# Mutating a minibinder against a Bacteroides lipocalin-like protein

The target was a lipocalin-like domain-containing protein from Bacteroides, possibly a single domain of it, and the binder was a 64-residue minibinder.

Target sequence: MKTIWKATVCIVAVLLSFSIYSCGDDDDDAVGSRDLLLGTWNGVYYLSQEWEDGEKVSDSKEDFVNGTNRYSIEFKEDGTYVEKDVYNSSGSTNYYHGTWSYSGNKLTLIDTEEDNYTEVWIVTTMTENELVYELREKEKEDGTTYEYYEQHAFTR

Starting binder sequence: MFIEDFSFRQNASHRRQLRRFERKGYSLETLLRMSEKELRALIKAGGVADPDRFIRWLRARAKQ

Modelled complex:
Amino acid sequence: MKTIWKATVCIVAVLLSFSIYSCGDDDDDAVGSRDLLLGTWNGVYYLSQEWEDGEKVSDSKEDFVNGTNRYSIEFKEDGTYVEKDVYNSSGSTNYYHGTWSYSGNKLTLIDTEEDNYTEVWIVTTMTENELVYELREKEKEDGTTYEYYEQHAFTR
Amino acid sequence: MFIEDFSFRQNASHRRQLRRFERKGYSLETLLRMSEKELRALIKAGGVADPDRFIRWLRARAKQ
């Protein structure tokens, strides 16, 4: 067993492939405001992609509109959130709680029910009725570059 | 595929963590044959915030 495991521990906020390209402040579709984020957002989809040395090796998508499951998240003014997960096949509805903060274009979600697990998402779209945020991760191990990409899309 | 005892985000995070272990040569079967003490130590060294919850997820995954 190798000590490389410690070296592969990543924070969820990473340097991005588009990173330099969006560094200016002249992008008019930059994020909205904390107030615009408040309320309930209905999930449209979640996707996850993995890459090895620039080649995609995994691509999965959960469709919350046409699929069997439903998802929503509510951002409350007091800095808490509630996630609602609905499994149509079983009829189960489950609620999950945590805290959130929003600064610049970064949405921080802290899962207070799982040892304060923290995710930092980059908001790429925020309007009155559309919210998209994403997470990218890149790591190198034994000469192989691994990239991971997740995206959540919402509407209301 | 989501396991119902876990949030959608937890499922996504745990699938990512499992793939990282698999890339290091730890299949799901191998992980579950380890003693719980050894498994917890390995998982924690791998940066998993809540090893006990991840172990529950692994066990639930193996039943799928």

The site lay mostly on the target's strands, where tyrosines mixed with acidic residues. The binder met it with an N-terminal loop, its first helix, and a patch around Asp50 and Arg53. All structures and binding effects here came from computation, not measurement.

Each variant was built on the best design so far, and its mutations were dropped unless predicted binding improved. Mutated residues always belong to the binder, and the partners they touch to the target.

## Ser7→Phe and Arg19→His

Ser7 lay against the target's Tyr96, while Arg19 formed a salt bridge with Glu50 and a hydrogen bond with Ser58. In the model, this variant bound far less tightly than the starting design. No reliable pose emerged, so any explanation is tentative: phenylalanine may have crowded Tyr96, and histidine lacks arginine's reach and dependable charge.

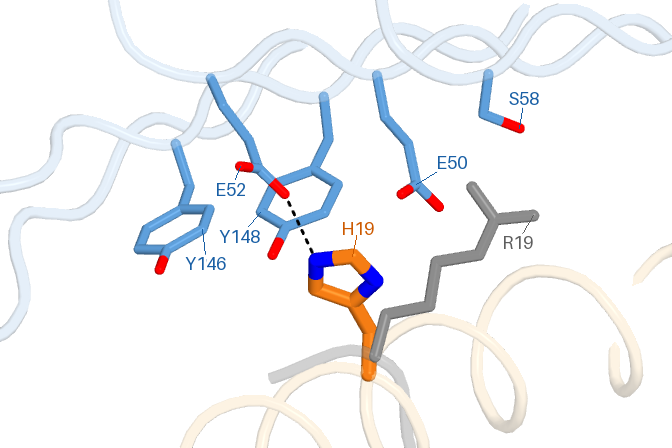
Arg19→His near the target's Glu50, Ser58 and Tyr148, with the old side chain gray, the new one orange and target residues blue. Here and below, any dashes link polar atoms that lie close in one sampled model; a bond that most other predictions lack is treated as absent in the text.

## Phe2→His and Glu4→Gln

Phe2 rested on the target's Glu62 and Phe64; Glu4 touched Tyr87 and hydrogen-bonded to Ser90, Ser92 and Asn94. Given these mutations, the variant was expected to fall short of the starting design. Its placement was uncertain, but a smaller, more polar ring might suit Phe64 poorly.

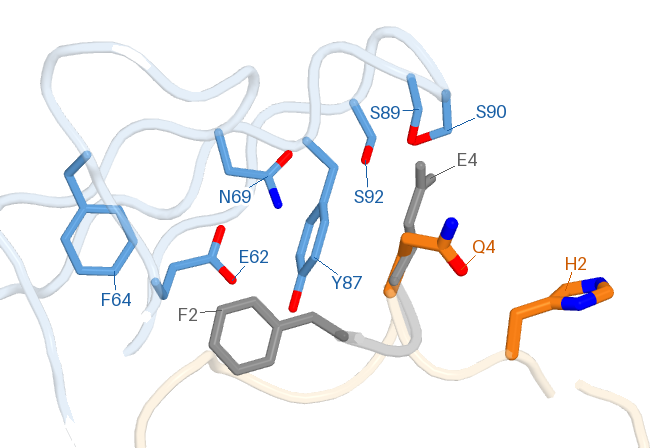
Phe2→His and Glu4→Gln near the target's Glu62, Phe64, Tyr87 and Ser90.

## Ala12→Ile and Ala49→Pro

Ala12 touched the target's Tyr46, and Ala49 only grazed Asp115 and Tyr117. Against the starting design, the variant roughly tied on predicted affinity and was not kept. Ile12 still met Tyr46 and Pro49 settled against Tyr117, but Ser13 lost its hydrogen bond and Arg20 its bridge to Glu137. Gains and losses may have cancelled.

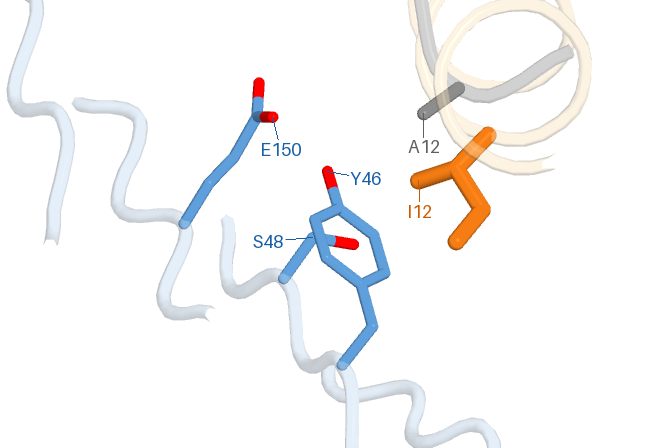
Ala12→Ile beside the target's Tyr46, Ser48 and Glu150.

## Arg9→Gln and Arg19→Asp

Arg9 bridged to the target's Glu83 and Glu119, hydrogen-bonded to Tyr81 and touched Leu109; Arg19 paired with Glu50. When both mutations were applied, computed binding dropped sharply. The model could not place the binder with confidence. Removing two positive charges and adding a negative one probably clashed with this acidic surface.

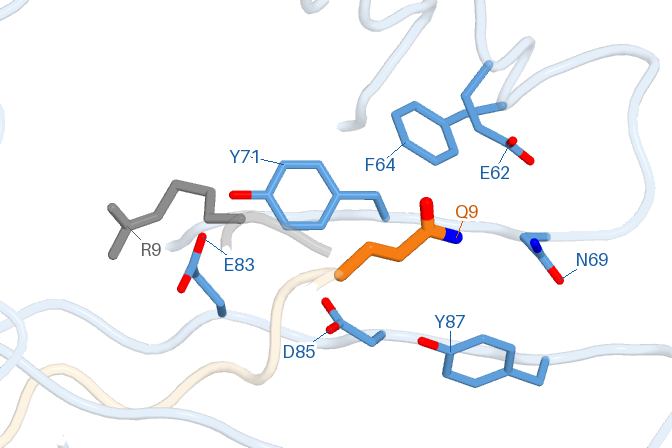
Arg9→Gln near the target's Tyr71, Glu83 and Asp85, with the variant laid onto the earlier pose.

## Phe6→Leu and Arg9→Gln

Phe6 bonded to the target's Tyr87 through its backbone, and Arg9 held Glu83 and Glu119. This pair was predicted to hurt binding badly. Again no dependable pose appeared. Both variants carrying Gln9 fared poorly, suggesting that the arginine's charge mattered, though it was never changed alone.

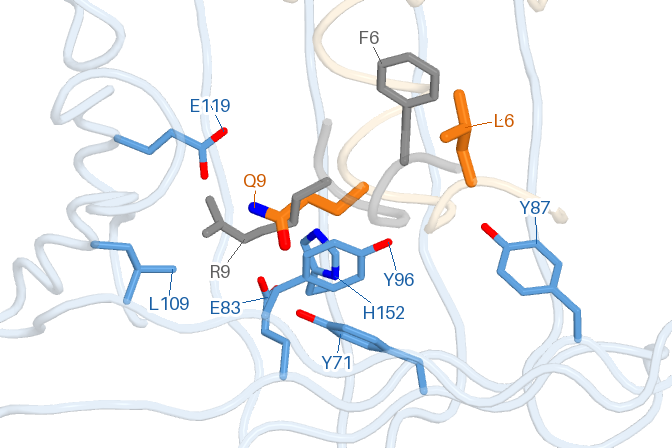
Phe6→Leu and Arg9→Gln near the target's Glu83, Tyr87 and Glu119, overlaid on the earlier pose.

## Arg19→Gln and Arg20→Lys

Arg19 paired with the target's Glu50, and Arg20 with Glu137 and Glu139. Modelled binding after these mutations was far better than before, making this the best design so far. Gln19 hydrogen-bonded to Glu50 and Tyr148, Lys20 kept the Glu137 bridge, and the binder's Asp50 reached Asp115. Slimmer side chains may have eased crowding in an arginine-rich helix, but several contacts were lost and the size of the gain remained unexplained.

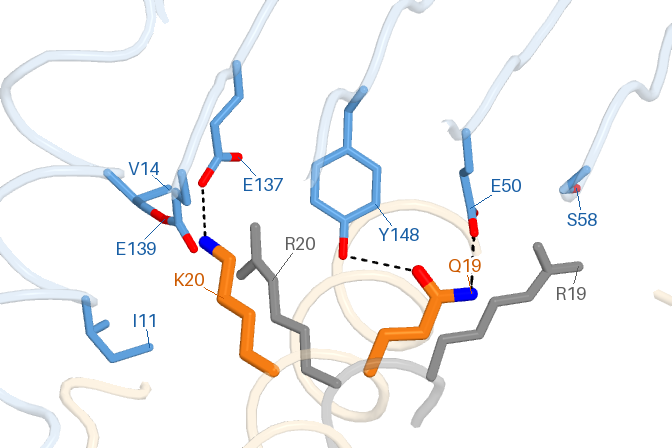
Arg19→Gln and Arg20→Lys near the target's Glu50, Glu137, Glu139 and Tyr148.

## Arg23→His and Arg53→Lys

Arg23 now bridged to the target's Glu139 and lay against Tyr146 and Tyr148, while Arg53 paired with Glu114. The variant was predicted to bind much less tightly than the best design so far. Lys53 preserved its salt bridge, but the binder shifted, and His23 traded Glu139 and Tyr148 for Glu52. With Gln19 already neutral, this end of the helix may have had too little positive charge.

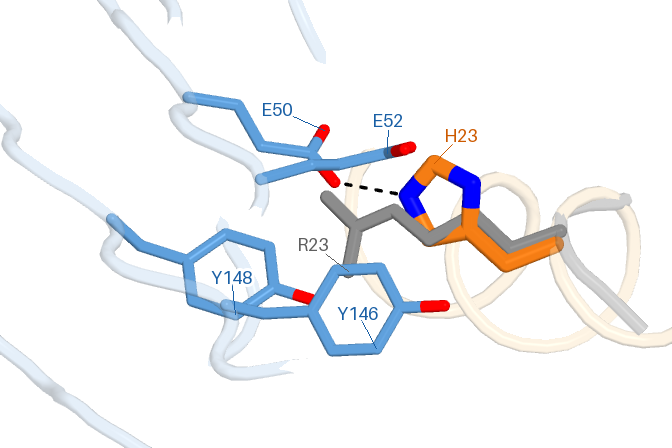
Arg23→His near the target's Glu52, Tyr146 and Tyr148, with the old binder laid onto the new pose.

## Glu4→Val and Gln10→Arg

Glu4 contacted the target's Tyr87, Ser90 and Asn94; Gln10 hydrogen-bonded to Asp111 and touched Glu114. With these mutations, binding was expected to fall far short of the best design so far. In a shifted pose, Val4 merely touched Ser90 and Arg10 turned to Tyr117. Valine's side chain cannot hydrogen-bond, and arginine may have been too long to engage Asp111.

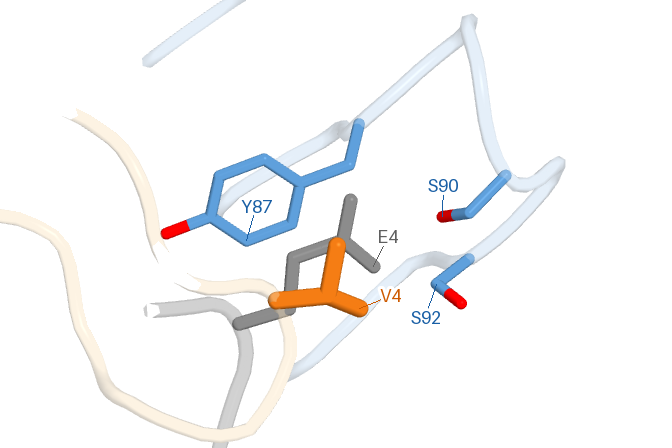
Glu4→Val beside the target's Tyr87, Ser90 and Ser92.

## Phe2→Tyr and Phe8→Leu

Phe2 touched the target's Glu62 and Tyr87, while Phe8 nestled among Phe64, Asn69, Tyr71, Asp85 and Tyr87. The variant lost heavily on predicted affinity. Tyr2 added a hydrogen bond to Glu62, but Leu8 left Asn69 and Tyr87 for Tyr46 and His152. Leucine plausibly filled this aromatic pocket less well than a flat ring, although Tyr2 could share the blame.

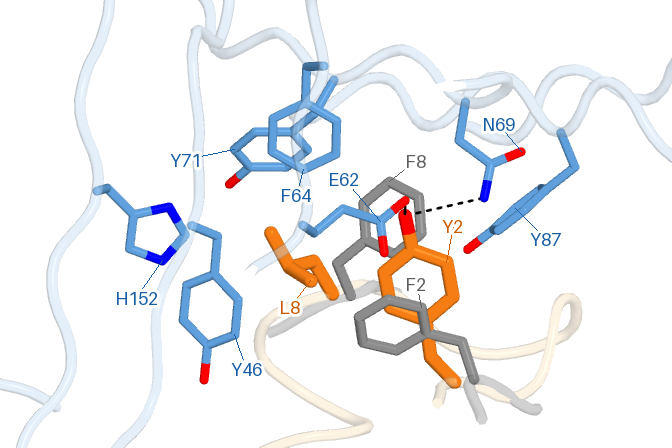
Phe2→Tyr and Phe8→Leu among the target's Glu62, Phe64, Tyr71 and Tyr87.

## Phe2→Trp and Gln10→Tyr

Phe2 leaned on the target's Glu62 and Tyr87, and Gln10 bonded to Asp111. When both were replaced, modelled binding went down. Trp2 kept the same partners, but Tyr10 lost Asp111, and the pose moved, drawing Phe8 away from Asn69 and Tyr87. The larger rings may have pushed the binder out of register.

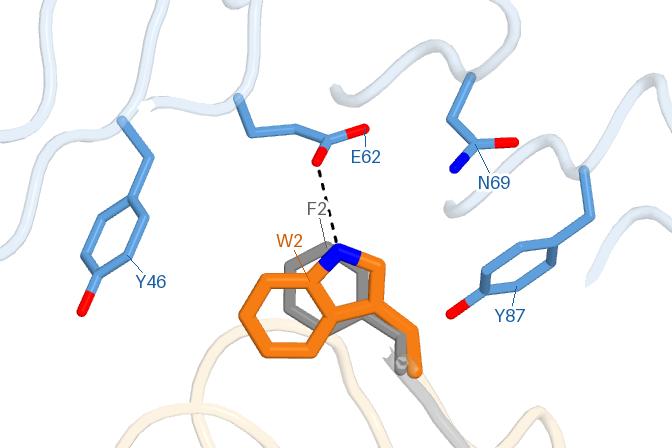
Phe2→Trp near the target's Tyr46, Glu62 and Tyr87.

## Asp5→Gly and Arg53→Lys

Asp5 only brushed the target's Tyr96, and Arg53 formed a salt bridge with Glu114. These mutations were predicted to help binding, and both were carried forward. Gly5 remained peripheral, while Lys53 stayed against Glu114 and hydrogen-bonded to the Glu113 backbone. Phe2 regained Phe64, and Glu4 regained Ser92. Glycine may have relaxed the loop and reduced charge repulsion, but its share could not be separated from lysine's.

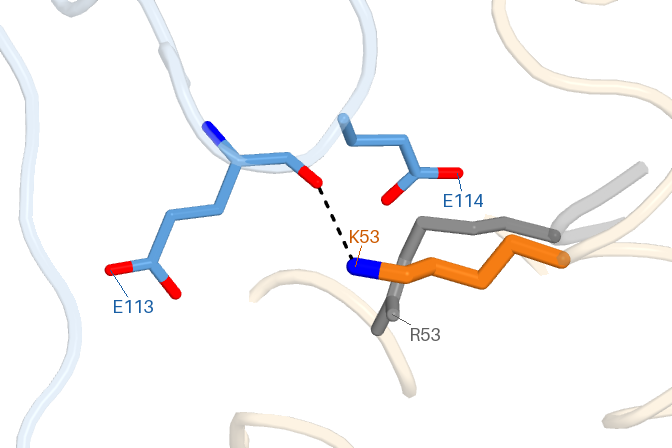
Arg53→Lys beside the target's Glu113 and Glu114.

## Gln19→Arg and Arg23→His

Gln19 hydrogen-bonded to the target's Glu50 and Tyr148; Arg23 engaged Glu139, Tyr146 and Tyr148. Computed binding after these mutations was better, and the variant became the best design so far. Arg19 restored the Glu50 salt bridge, His23 hydrogen-bonded to Glu139 and Tyr148 while touching Tyr146, and Arg16 gained a bridge to Glu137.

His23 had fared poorly alongside Gln19, so it may have needed an arginine one helical turn away. The return of Arg19 also suggested that Lys20 contributed to the earlier gain.

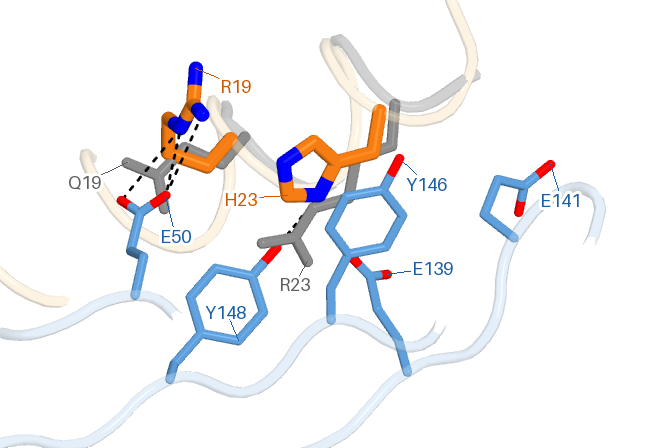
Gln19→Arg and Arg23→His near the target's Glu50, Glu139, Tyr146 and Tyr148.

## Ser13→Ala and His23→Tyr

Ser13 sat against the target's Tyr117, and His23 bonded to Glu139 and Tyr148. In the model, this variant bound far more weakly than the best design so far. Without a trustworthy pose the cause was unclear, though tyrosine's broad ring may not have fitted beside Tyr146 and Tyr148.

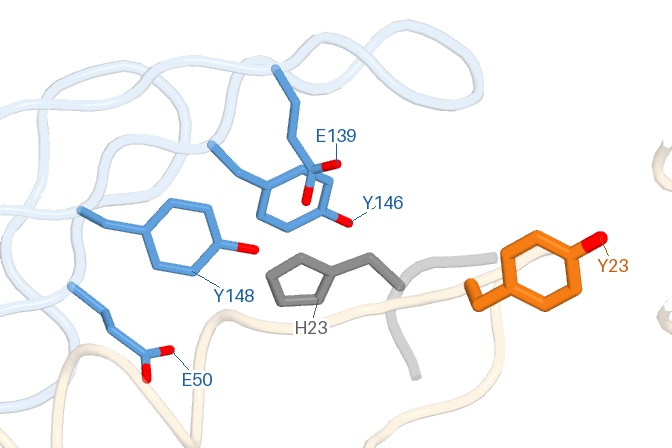
His23→Tyr near the target's Glu139, Tyr146 and Tyr148, overlaid on the earlier pose.

## Gln10→Arg and Lys24→Arg

Gln10 bonded to the target's Asp111, while Lys24 bridged to Glu139 and touched Glu141. Given these mutations, the variant was expected to trail the best design so far by a wide margin. Arg10 paired with Glu114 instead of Asp111, Arg24 found no lasting partner, and Phe2 and Phe8 lost aromatic contacts. New salt bridges, including ones from Lys20, apparently could not make up for those losses.

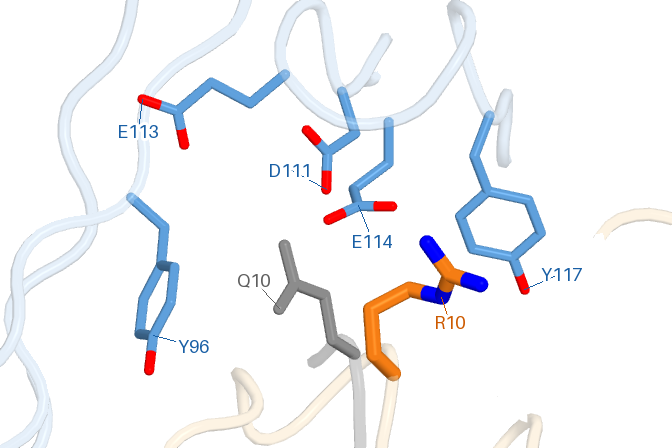
Gln10→Arg near the target's Asp111, Glu114 and Tyr117.

## Phe2→Tyr and Glu4→Asn

Phe2 now lay among the target's Tyr46, Glu62, Phe64 and Tyr87; Glu4 touched Tyr87 and bonded to Ser90 and Ser92. The variant lost by a large margin on predicted affinity. Tyr2 retained only Glu62, and the shorter Asn4 bonded to Ser92 and Asn94. Both had let go of Tyr87, which probably loosened the loop's hold.

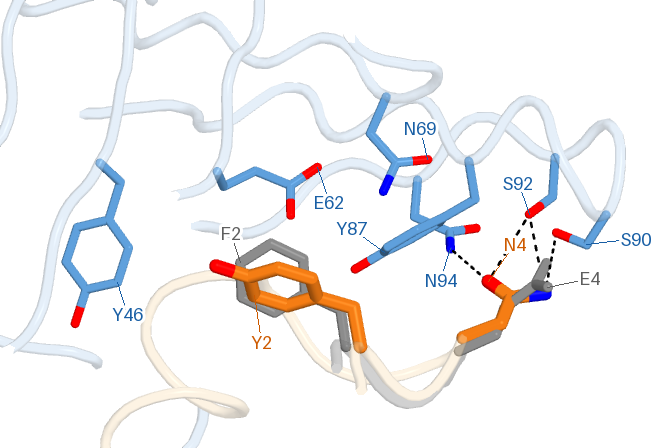
Phe2→Tyr and Glu4→Asn near the target's Glu62, Tyr87, Ser92 and Asn94.

## Phe2→Tyr and Ser7→Gln

Phe2 occupied the same aromatic patch, and Ser7 touched the target's Tyr96. With both mutations applied, computed binding fell steeply. The binder adopted a different pose, in which neither new residue held a stable contact. Every variant with Tyr2 had fared badly, hinting that the added hydroxyl was unwelcome, though position 7 may also have lacked room.

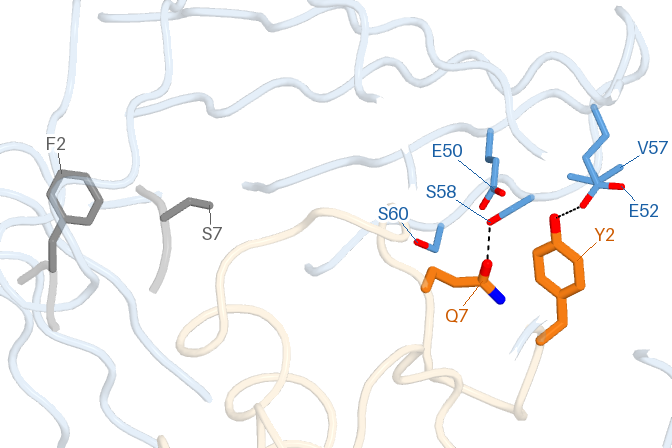
Phe2→Tyr and Ser7→Gln near the target's Glu50, Glu52 and Ser58, with the old binder laid onto the new pose.

## Gln10→Lys and Arg19→Asn

Gln10 bonded to the target's Asp111, and Arg19 bridged to Glu50 while resting on Tyr148. This pair was predicted to hurt binding severely. No convincing pose was found. Asparagine was perhaps too short to reach Glu50 as arginine and glutamine had, and lysine may not have reproduced the bond made by Gln10's amide.

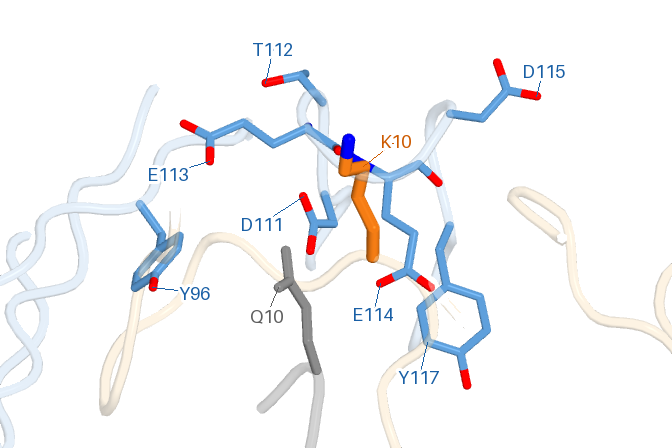
Gln10→Lys near the target's Asp111, Glu114 and Tyr117, overlaid on the earlier pose.

## Glu4→Val and Lys24→Leu

Glu4 bonded to the target's Ser90 and Ser92, and Lys24 paired with Glu139. Modelled binding after these mutations was worse than that of the best design so far. The binder docked differently, with Val4 against Asp59 and Leu24 making no consistent contact. The hydrophobic replacements likely removed polar anchors at both ends of the interface.

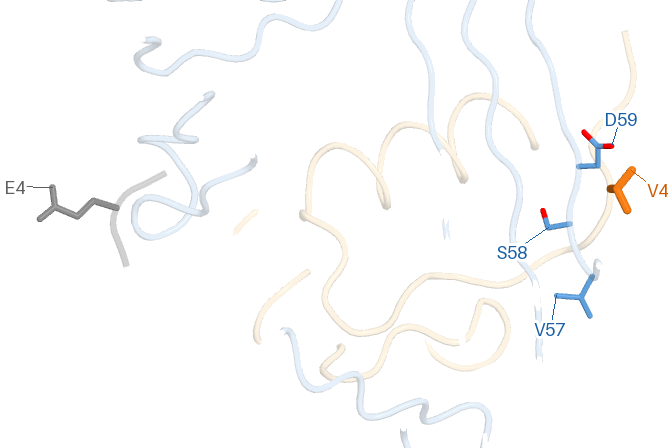
Glu4→Val near the target's Val57, Ser58 and Asp59, with the old binder laid onto the new pose.

## Gln10→Arg and Ala12→Ile

Gln10 bonded to the target's Asp111, and Ala12 touched Tyr46. The variant was predicted to bind far less tightly than the best design so far. In an altered pose, Arg10 lay on Tyr87 and Ile12 scarcely reached Tyr46. Ile12 had been tolerated earlier, whereas Arg10 always accompanied a large loss, making arginine the likelier cause.

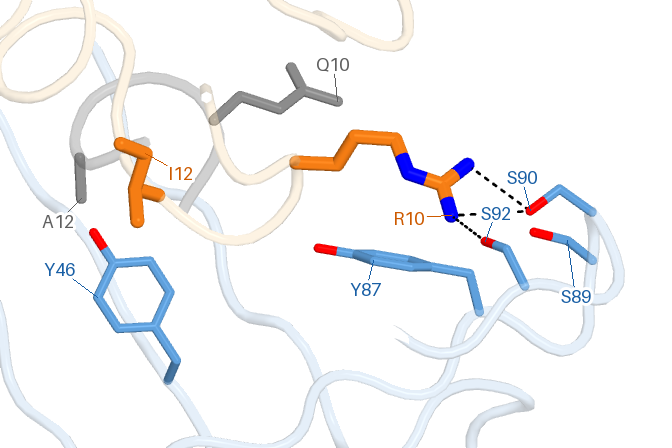
Gln10→Arg and Ala12→Ile near the target's Tyr46 and Tyr87, with the old binder laid onto the new pose.

## The final design and what this target wants

The best design overall came from the Gln19→Arg and Arg23→His variant. It differed from the start by Asp5→Gly, Arg20→Lys, Arg23→His and Arg53→Lys, and was predicted to bind far better, with a confidently modelled interface.

Final binder sequence: MFIEGFSFRQNASHRRQLRKFEHKGYSLETLLRMSEKELRALIKAGGVADPDKFIRWLRARAKQ

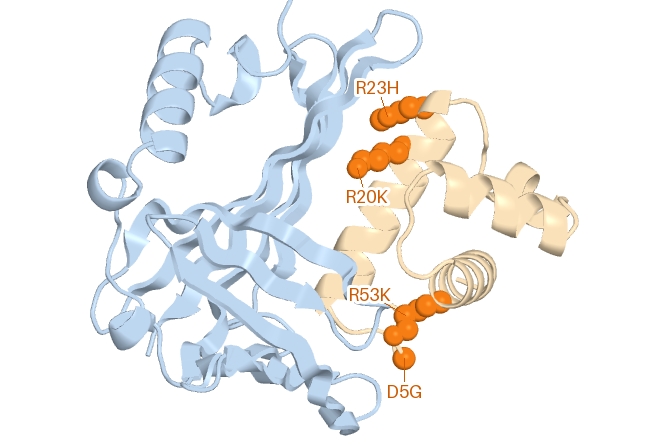
The final complex, with the target pale blue, the binder pale orange and the side chains that differ from the start as orange spheres.

Because mutations came in pairs, individual preferences remain inferences. The predictions favor phenylalanine at binder positions 2 and 8, against the target's aromatic patch around Phe64 and Tyr87. Nearby, they favor Glu4 for the target's serines, a small residue at 7 beside Tyr96, and Gln10 for Asp111.

Along the helix, they favor positive side chains facing the target's glutamates: Arg9 for Glu83 and Glu119, Arg16 for Glu119, Glu137 and Glu150, Arg19 for Glu50, Lys20 for Glu137, and Lys24 for Glu139. His23 suits Tyr146 and Tyr148 when Arg19 accompanies it, and Gly5 and Lys53 are favored together.

The predictions disfavor replacing either phenylalanine, neutralizing Arg9, placing short or acidic residues at 19, and putting hydrophobic residues at 4 or 24. They also warn against adding positive charge indiscriminately: even on this acidic target, every variant with arginine or lysine at position 10 was expected to bind much more weakly.